The binder covers a largely hydrophobic patch of helix and strand, bordered by loops, on a rhodanese domain-containing protein from the fungal group Leotiomyceta. All structures and binding effects described here are computed, not measured.

Target sequence: MTEHPAQPDLAQAPTHAKTNGVSEQPWHAAYPKARSEPATISRQEVLRLLKSDTGPGETFVLVDLRRTDYEGGTIMGSINLPAQSLHPTIPSLYSLFEAAGVNLVIWYCGSSRGRGNRAAAWFADYISEQNNTDMRSLVLADGIKGWAAEGGEFVQYMQEYDASKWE

Starting binder: MARREARRRRRQLRRLMARLRRLAYRLRNGGGGTRVDSRELTEQVMEVMELIGQFSEEEKEEKREEIEELARLFKLVLRRMYRRRR

## Positions 46 and 83

What follows from swapping M to E at position 46 and R to M at 83? Binder M46 rests on target S92 and L93, while R83 has no lasting contact.

Predicted binding is weaker, and the starting design remains the running best. The binder shifts, and neither new residue holds the target. A charge may be unwelcome so near hydrophobic surface.

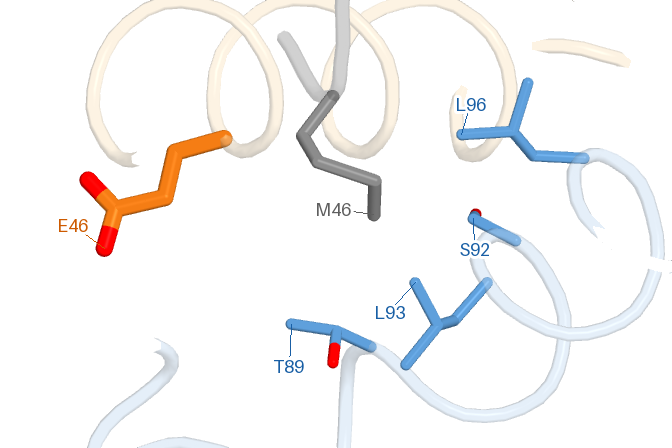
M to E at position 46 near target S92 and L93, with the old side chain gray, the new one orange and target residues blue. Here and below, any dashes link polar atoms that lie close in one sampled model; the discussion ignores those that don't recur across predictions.

## Positions 49 and 82

How does the binder take M to Y at position 49 with Y to F at 82? M49 lies against target S92, S95 and L96. Binder Y82 hydrogen-bonds to the backbone of target L50 and presses on L50, P56 and M76.

Computed binding goes down sharply. In a shifted pose, Y49 reaches only target L93, and F82 meets target L50, F60 and G77. Losing the hydroxyl, and with it the hydrogen bond, is a plausible cause, though the bulkier 49 may contribute.

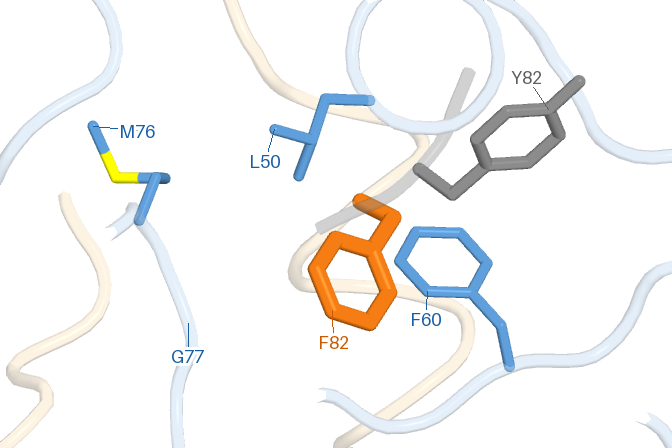
Y to F at position 82 among target L50, F60 and M76, with the old binder overlaid on the new pose.

## Positions 46 and 85

What about M to Q at position 46 and R to S at 85? M46 touches target S92 and L93, and R85 touches target M76 and Y157.

The modelled interface improves, making this mutant the running best. Q46 only grazes target N80, L81 and P82, and S85 keeps M76. The binder resettles, with its T42 hydrogen-bonding to the backbone of target N80. That bond also formed with E46, so it cannot alone explain the gain.

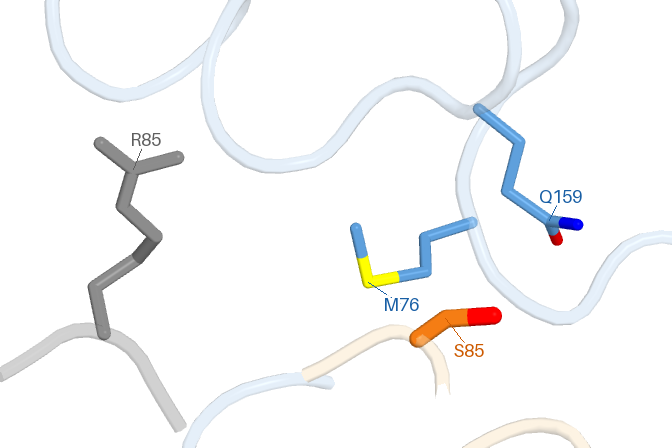
R to S at position 85 beside target M76 and Q159, with the old binder overlaid on the new pose.

## Positions 64 and 82

Suppose we swap R to E at position 64 and Y to W at 82? R64 makes no stable contact. Y82 bonds to the target's L50 backbone, nestled among L50, G55, P56 and M76.

The modelled interface deteriorates greatly. E64 stays off the target, while W82 keeps the packing and adds target G77, but lacks the hydrogen bond. An aromatic ring alone appears insufficient.

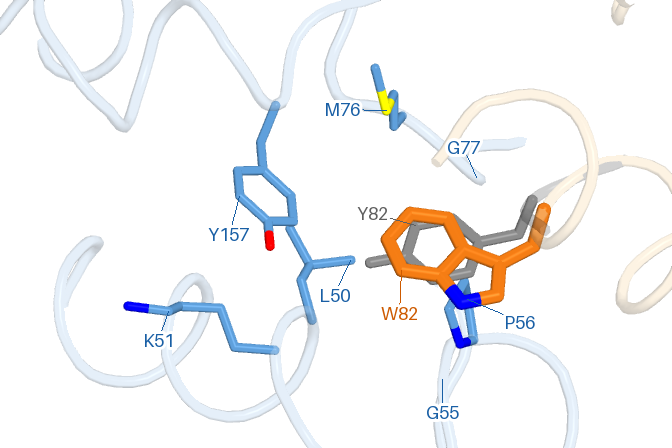
Y to W at position 82 among target L50, P56, M76 and G77.

## Positions 42 and 82

Can T to V at position 42 and Y to L at 82 serve? The old residues hydrogen-bond to the target backbone at N80 and L50, respectively.

The pair is predicted to be severely damaging. No reliable pose emerges, so new contacts cannot be read. Both hydroxyls are gone, and either loss could matter.

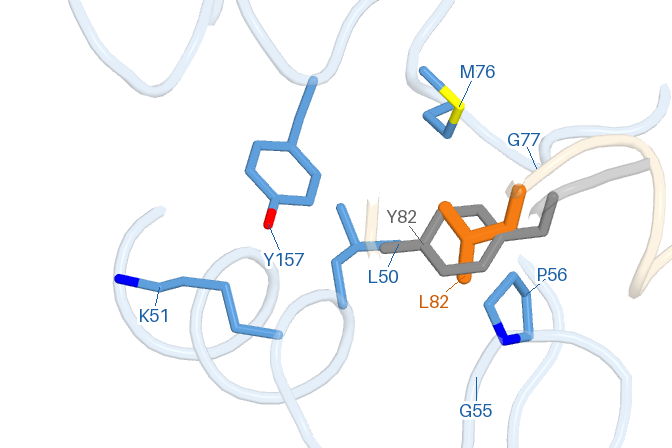
Y to L at position 82 with target L50, P56 and M76.

## Positions 49 and 79

Where do M to I at position 49 and R to I at 79 lead? M49 now contacts target T89, S92 and L93, with a backbone hydrogen bond to S92. Binder R79 forms a salt bridge with target E58.

Predicted binding is stronger, and both swaps enter the running best. I49 preserves those contacts, and the binder's I79 leans on target G57 and E58. Binder K75 trades its own salt bridge for a bond to the E58 backbone, while binder V45 and I52 pick up target L81 and L96. Snugger packing may outweigh the lost charge pairs.

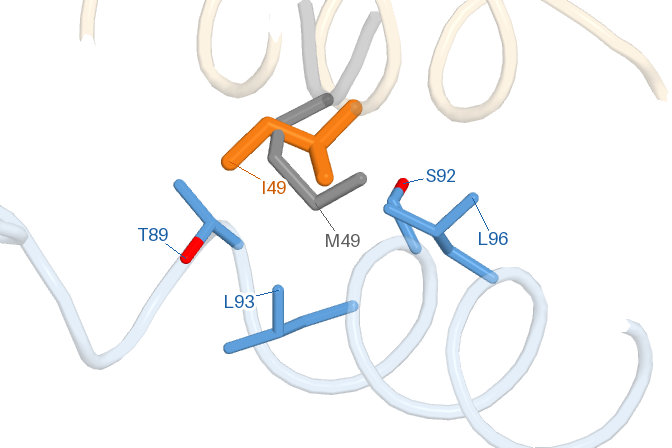
M to I at position 49 against target T89, S92 and L93.

## Positions 37 and 71

What happens with D to M at position 37 and A to E at 71? D37 just brushes target E160, and A71 sits against target A99 and A100.

Computed binding goes down. M37 rests on E160, but E71 retains only A99, and the displaced binder loses its contacts from V45 to target L81 and from I52 to L96. A long, charged side chain probably fits poorly against the target's alanines.

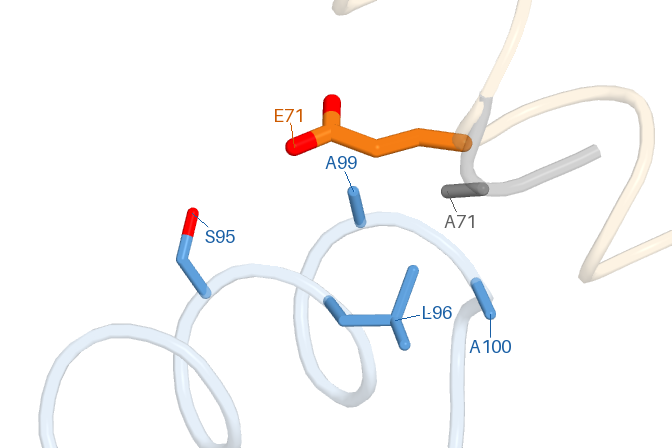
A to E at position 71 facing target L96, A99 and A100.

## Positions 52 and 53

How do I to V at position 52 and G to S at 53 fare? I52 touches target S92 and L96, and the G53 backbone bonds to S92.

This mutant's predicted binding is weaker. Binder S53 hydrogen-bonds to S92, but V52 falls short of L96, and binder I49 loses its hold on S92. Shortening 52 may loosen this stretch of helix.

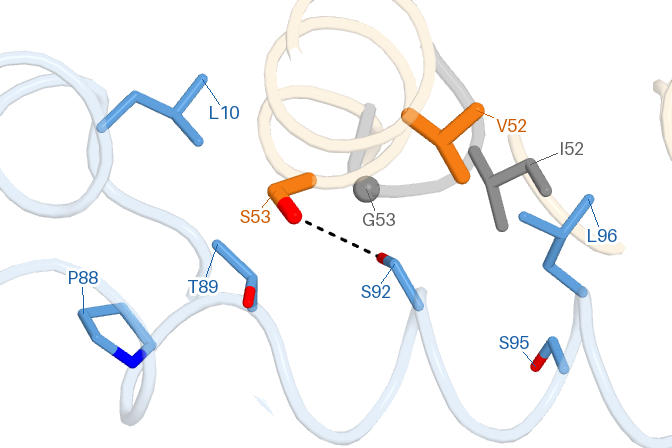
I to V at position 52 and G to S at 53 near target S92 and L96.

## Positions 48 and 71

What do we expect from V to T at position 48 and A to L at 71? V48 contacts target L96, and A71 contacts target A99 and A100.

The modelled interface deteriorates. T48 keeps L96, while L71 meets L96 and A99 but not A100, and the pose moves again. Since both E and L bring a shift, size at 71 may be the trouble.

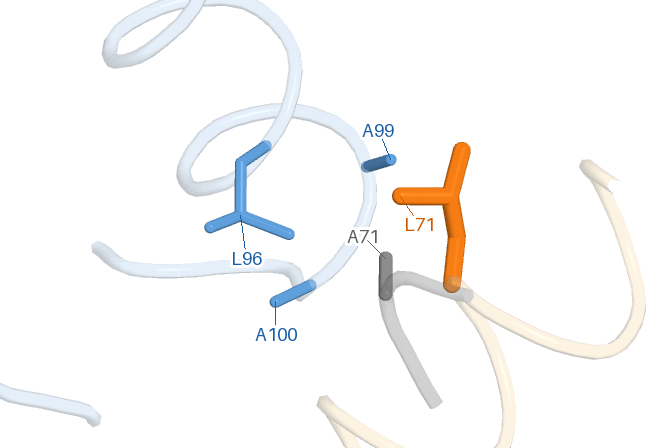
A to L at position 71 beside target L96, A99 and A100.

## Positions 82 and 86

And Y to E at position 82 with R to K at 86? Y82 has its bond and packing around target L50. R86 touches target K51 and bonds to the backbone of K51 and S52.

These swaps are predicted to be damaging. The binder moves, E82 bonds to target T54 and the F60 backbone, and K86 pairs with target D53. The new polar links apparently cannot replace the seated tyrosine.

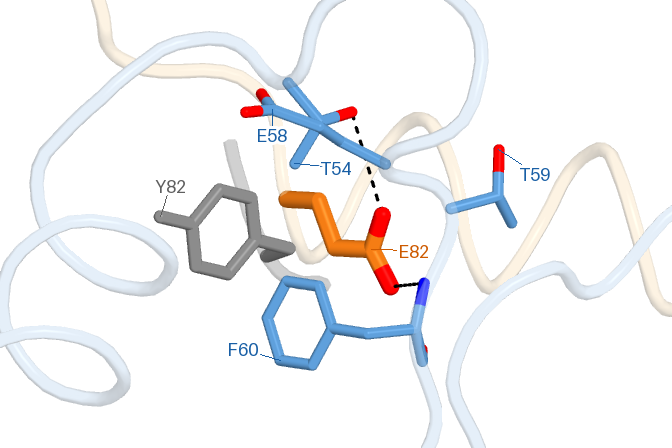
Y to E at position 82 near target T54 and F60, with the old binder overlaid on the new pose.

## Positions 48 and 53

What comes of V to A at position 48 and G to N at 53? V48 rests on target L96, and G53 bonds through its backbone to target S92.

Computed binding is essentially unchanged, and the running best stands. A48 leaves the target, binder L70 picks up L96, and N53 adds a side-chain bond to S92. Gains and losses may cancel.

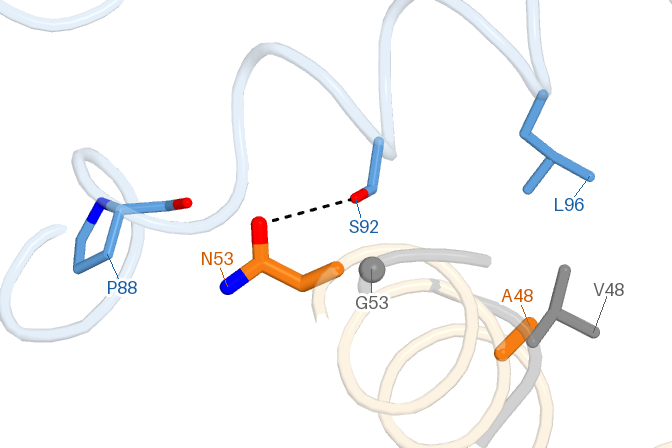
V to A at position 48 and G to N at 53 near target S92 and L96.

## Positions 74 and 82

How does the interface respond to F to L at position 74 and Y to D at 82? F74 lies on target I79, L96 and F97, while Y82 holds the L50 site.

Predicted binding is far weaker. With the binder shifted, L74 keeps only L96, and D82 touches only target F60. Both aromatic footholds shrink, which probably explains the size of the fall.

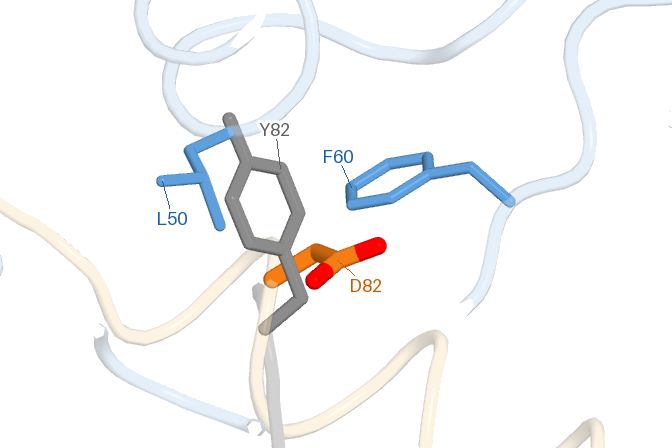
Y to D at position 82 near target L50 and F60, with the old binder overlaid on the new pose.

## Positions 42 and 53

What if we swap T to S at position 42 and G to S at 53? T42 bonds to the target's N80 backbone, and the G53 backbone bonds to target S92.

The combination is predicted to be advantageous and becomes the running best. S42 keeps its bond and also packs against N80, while S53 bonds to S92 through both backbone and side chain. Binder I49 gains target L81 and F74 gains V61, although V48 and I52 lose L96. Small hydroxyl side chains may allow a closer fit, but S53 also appeared in a mutant that fared worse, so its share is uncertain.

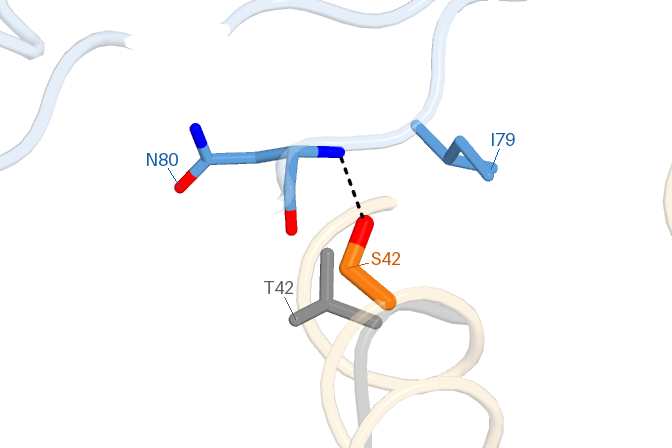
T to S at position 42 beside target I79 and N80.

## Positions 45 and 50

What is the effect of V to W at position 45 and E to Q at 50? V45 sits on target L81, and E50 skims target T89.

Computed binding goes down. W45 only grazes target I79, Q50 has scant contact with target S85 and T89, and binder I49 loses S92. The large ring may not fit where valine did.

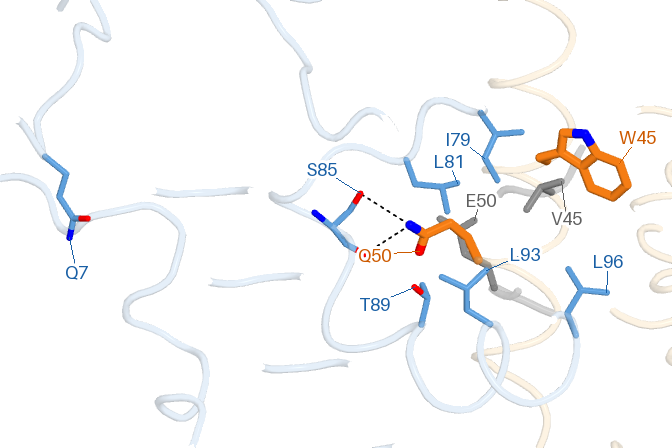
V to W at position 45 and E to Q at 50 with target I79, L81 and T89.

## Positions 45 and 49

How about V to F at position 45 with I to Q at 49? V45 touches target L81. I49 spans target L81, T89, S92 and L93, with a backbone bond to S92.

The modelled interface deteriorates. F45 reaches target I79, L81, L93, L96 and F97, and Q49 bonds to T89 and S92. Yet Q49 gives up L81 and L93, and binder S53 loses its bonds to S92. Bulk at 45 or polarity at 49 may disturb the helix's seating.

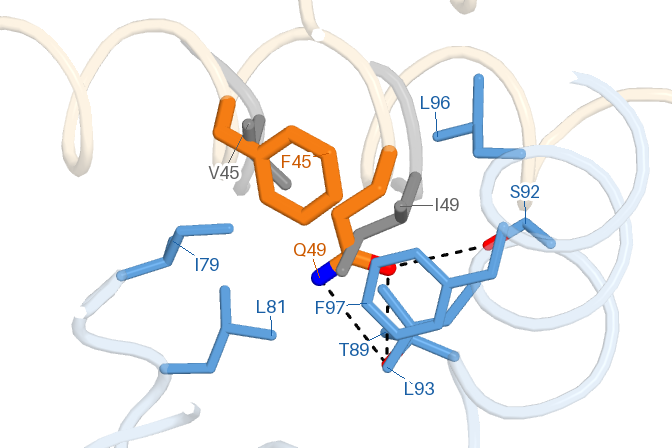
V to F at position 45 and I to Q at 49 among target L81, T89, S92 and L93.

## What the target wants

The best design overall carries S42, Q46, I49, S53, I79 and S85, and its predicted binding is far stronger than the starting binder's.

Final binder: MARREARRRRRQLRRLMARLRRLAYRLRNGGGGTRVDSRELSEQVQEVIELISQFSEEEKEEKREEIEELARLFKLVLIRMYRRSR

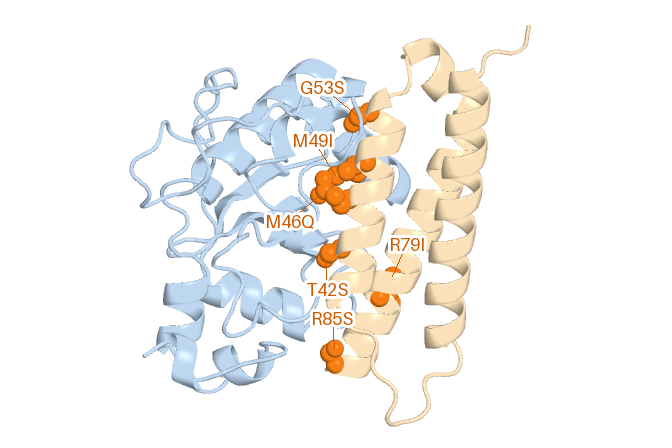
The final complex, with the target pale blue, the binder pale orange and side chains that differ from the start as orange spheres.

Swaps came in pairs, so single-position lessons are inferences. The predictions most consistently favor tyrosine at binder position 82, with its ring against target P56 and M76 and its hydroxyl bonded to the L50 backbone. They also favor aromatic F74 over target V61, I79, L96 and F97, with a small alanine at 71 facing A99 and A100.

On the binder's other contacting helix, they favor compact hydrophobic V45 and I49 against target L81 and L93, flanked by small hydrogen-bonding side chains at 42 and 53 for target N80 and S92. Salt bridges to target E58 appear dispensable. The predictions argue against replacing Y82, shrinking 74, enlarging 45 or 71, or placing a negative charge at 46.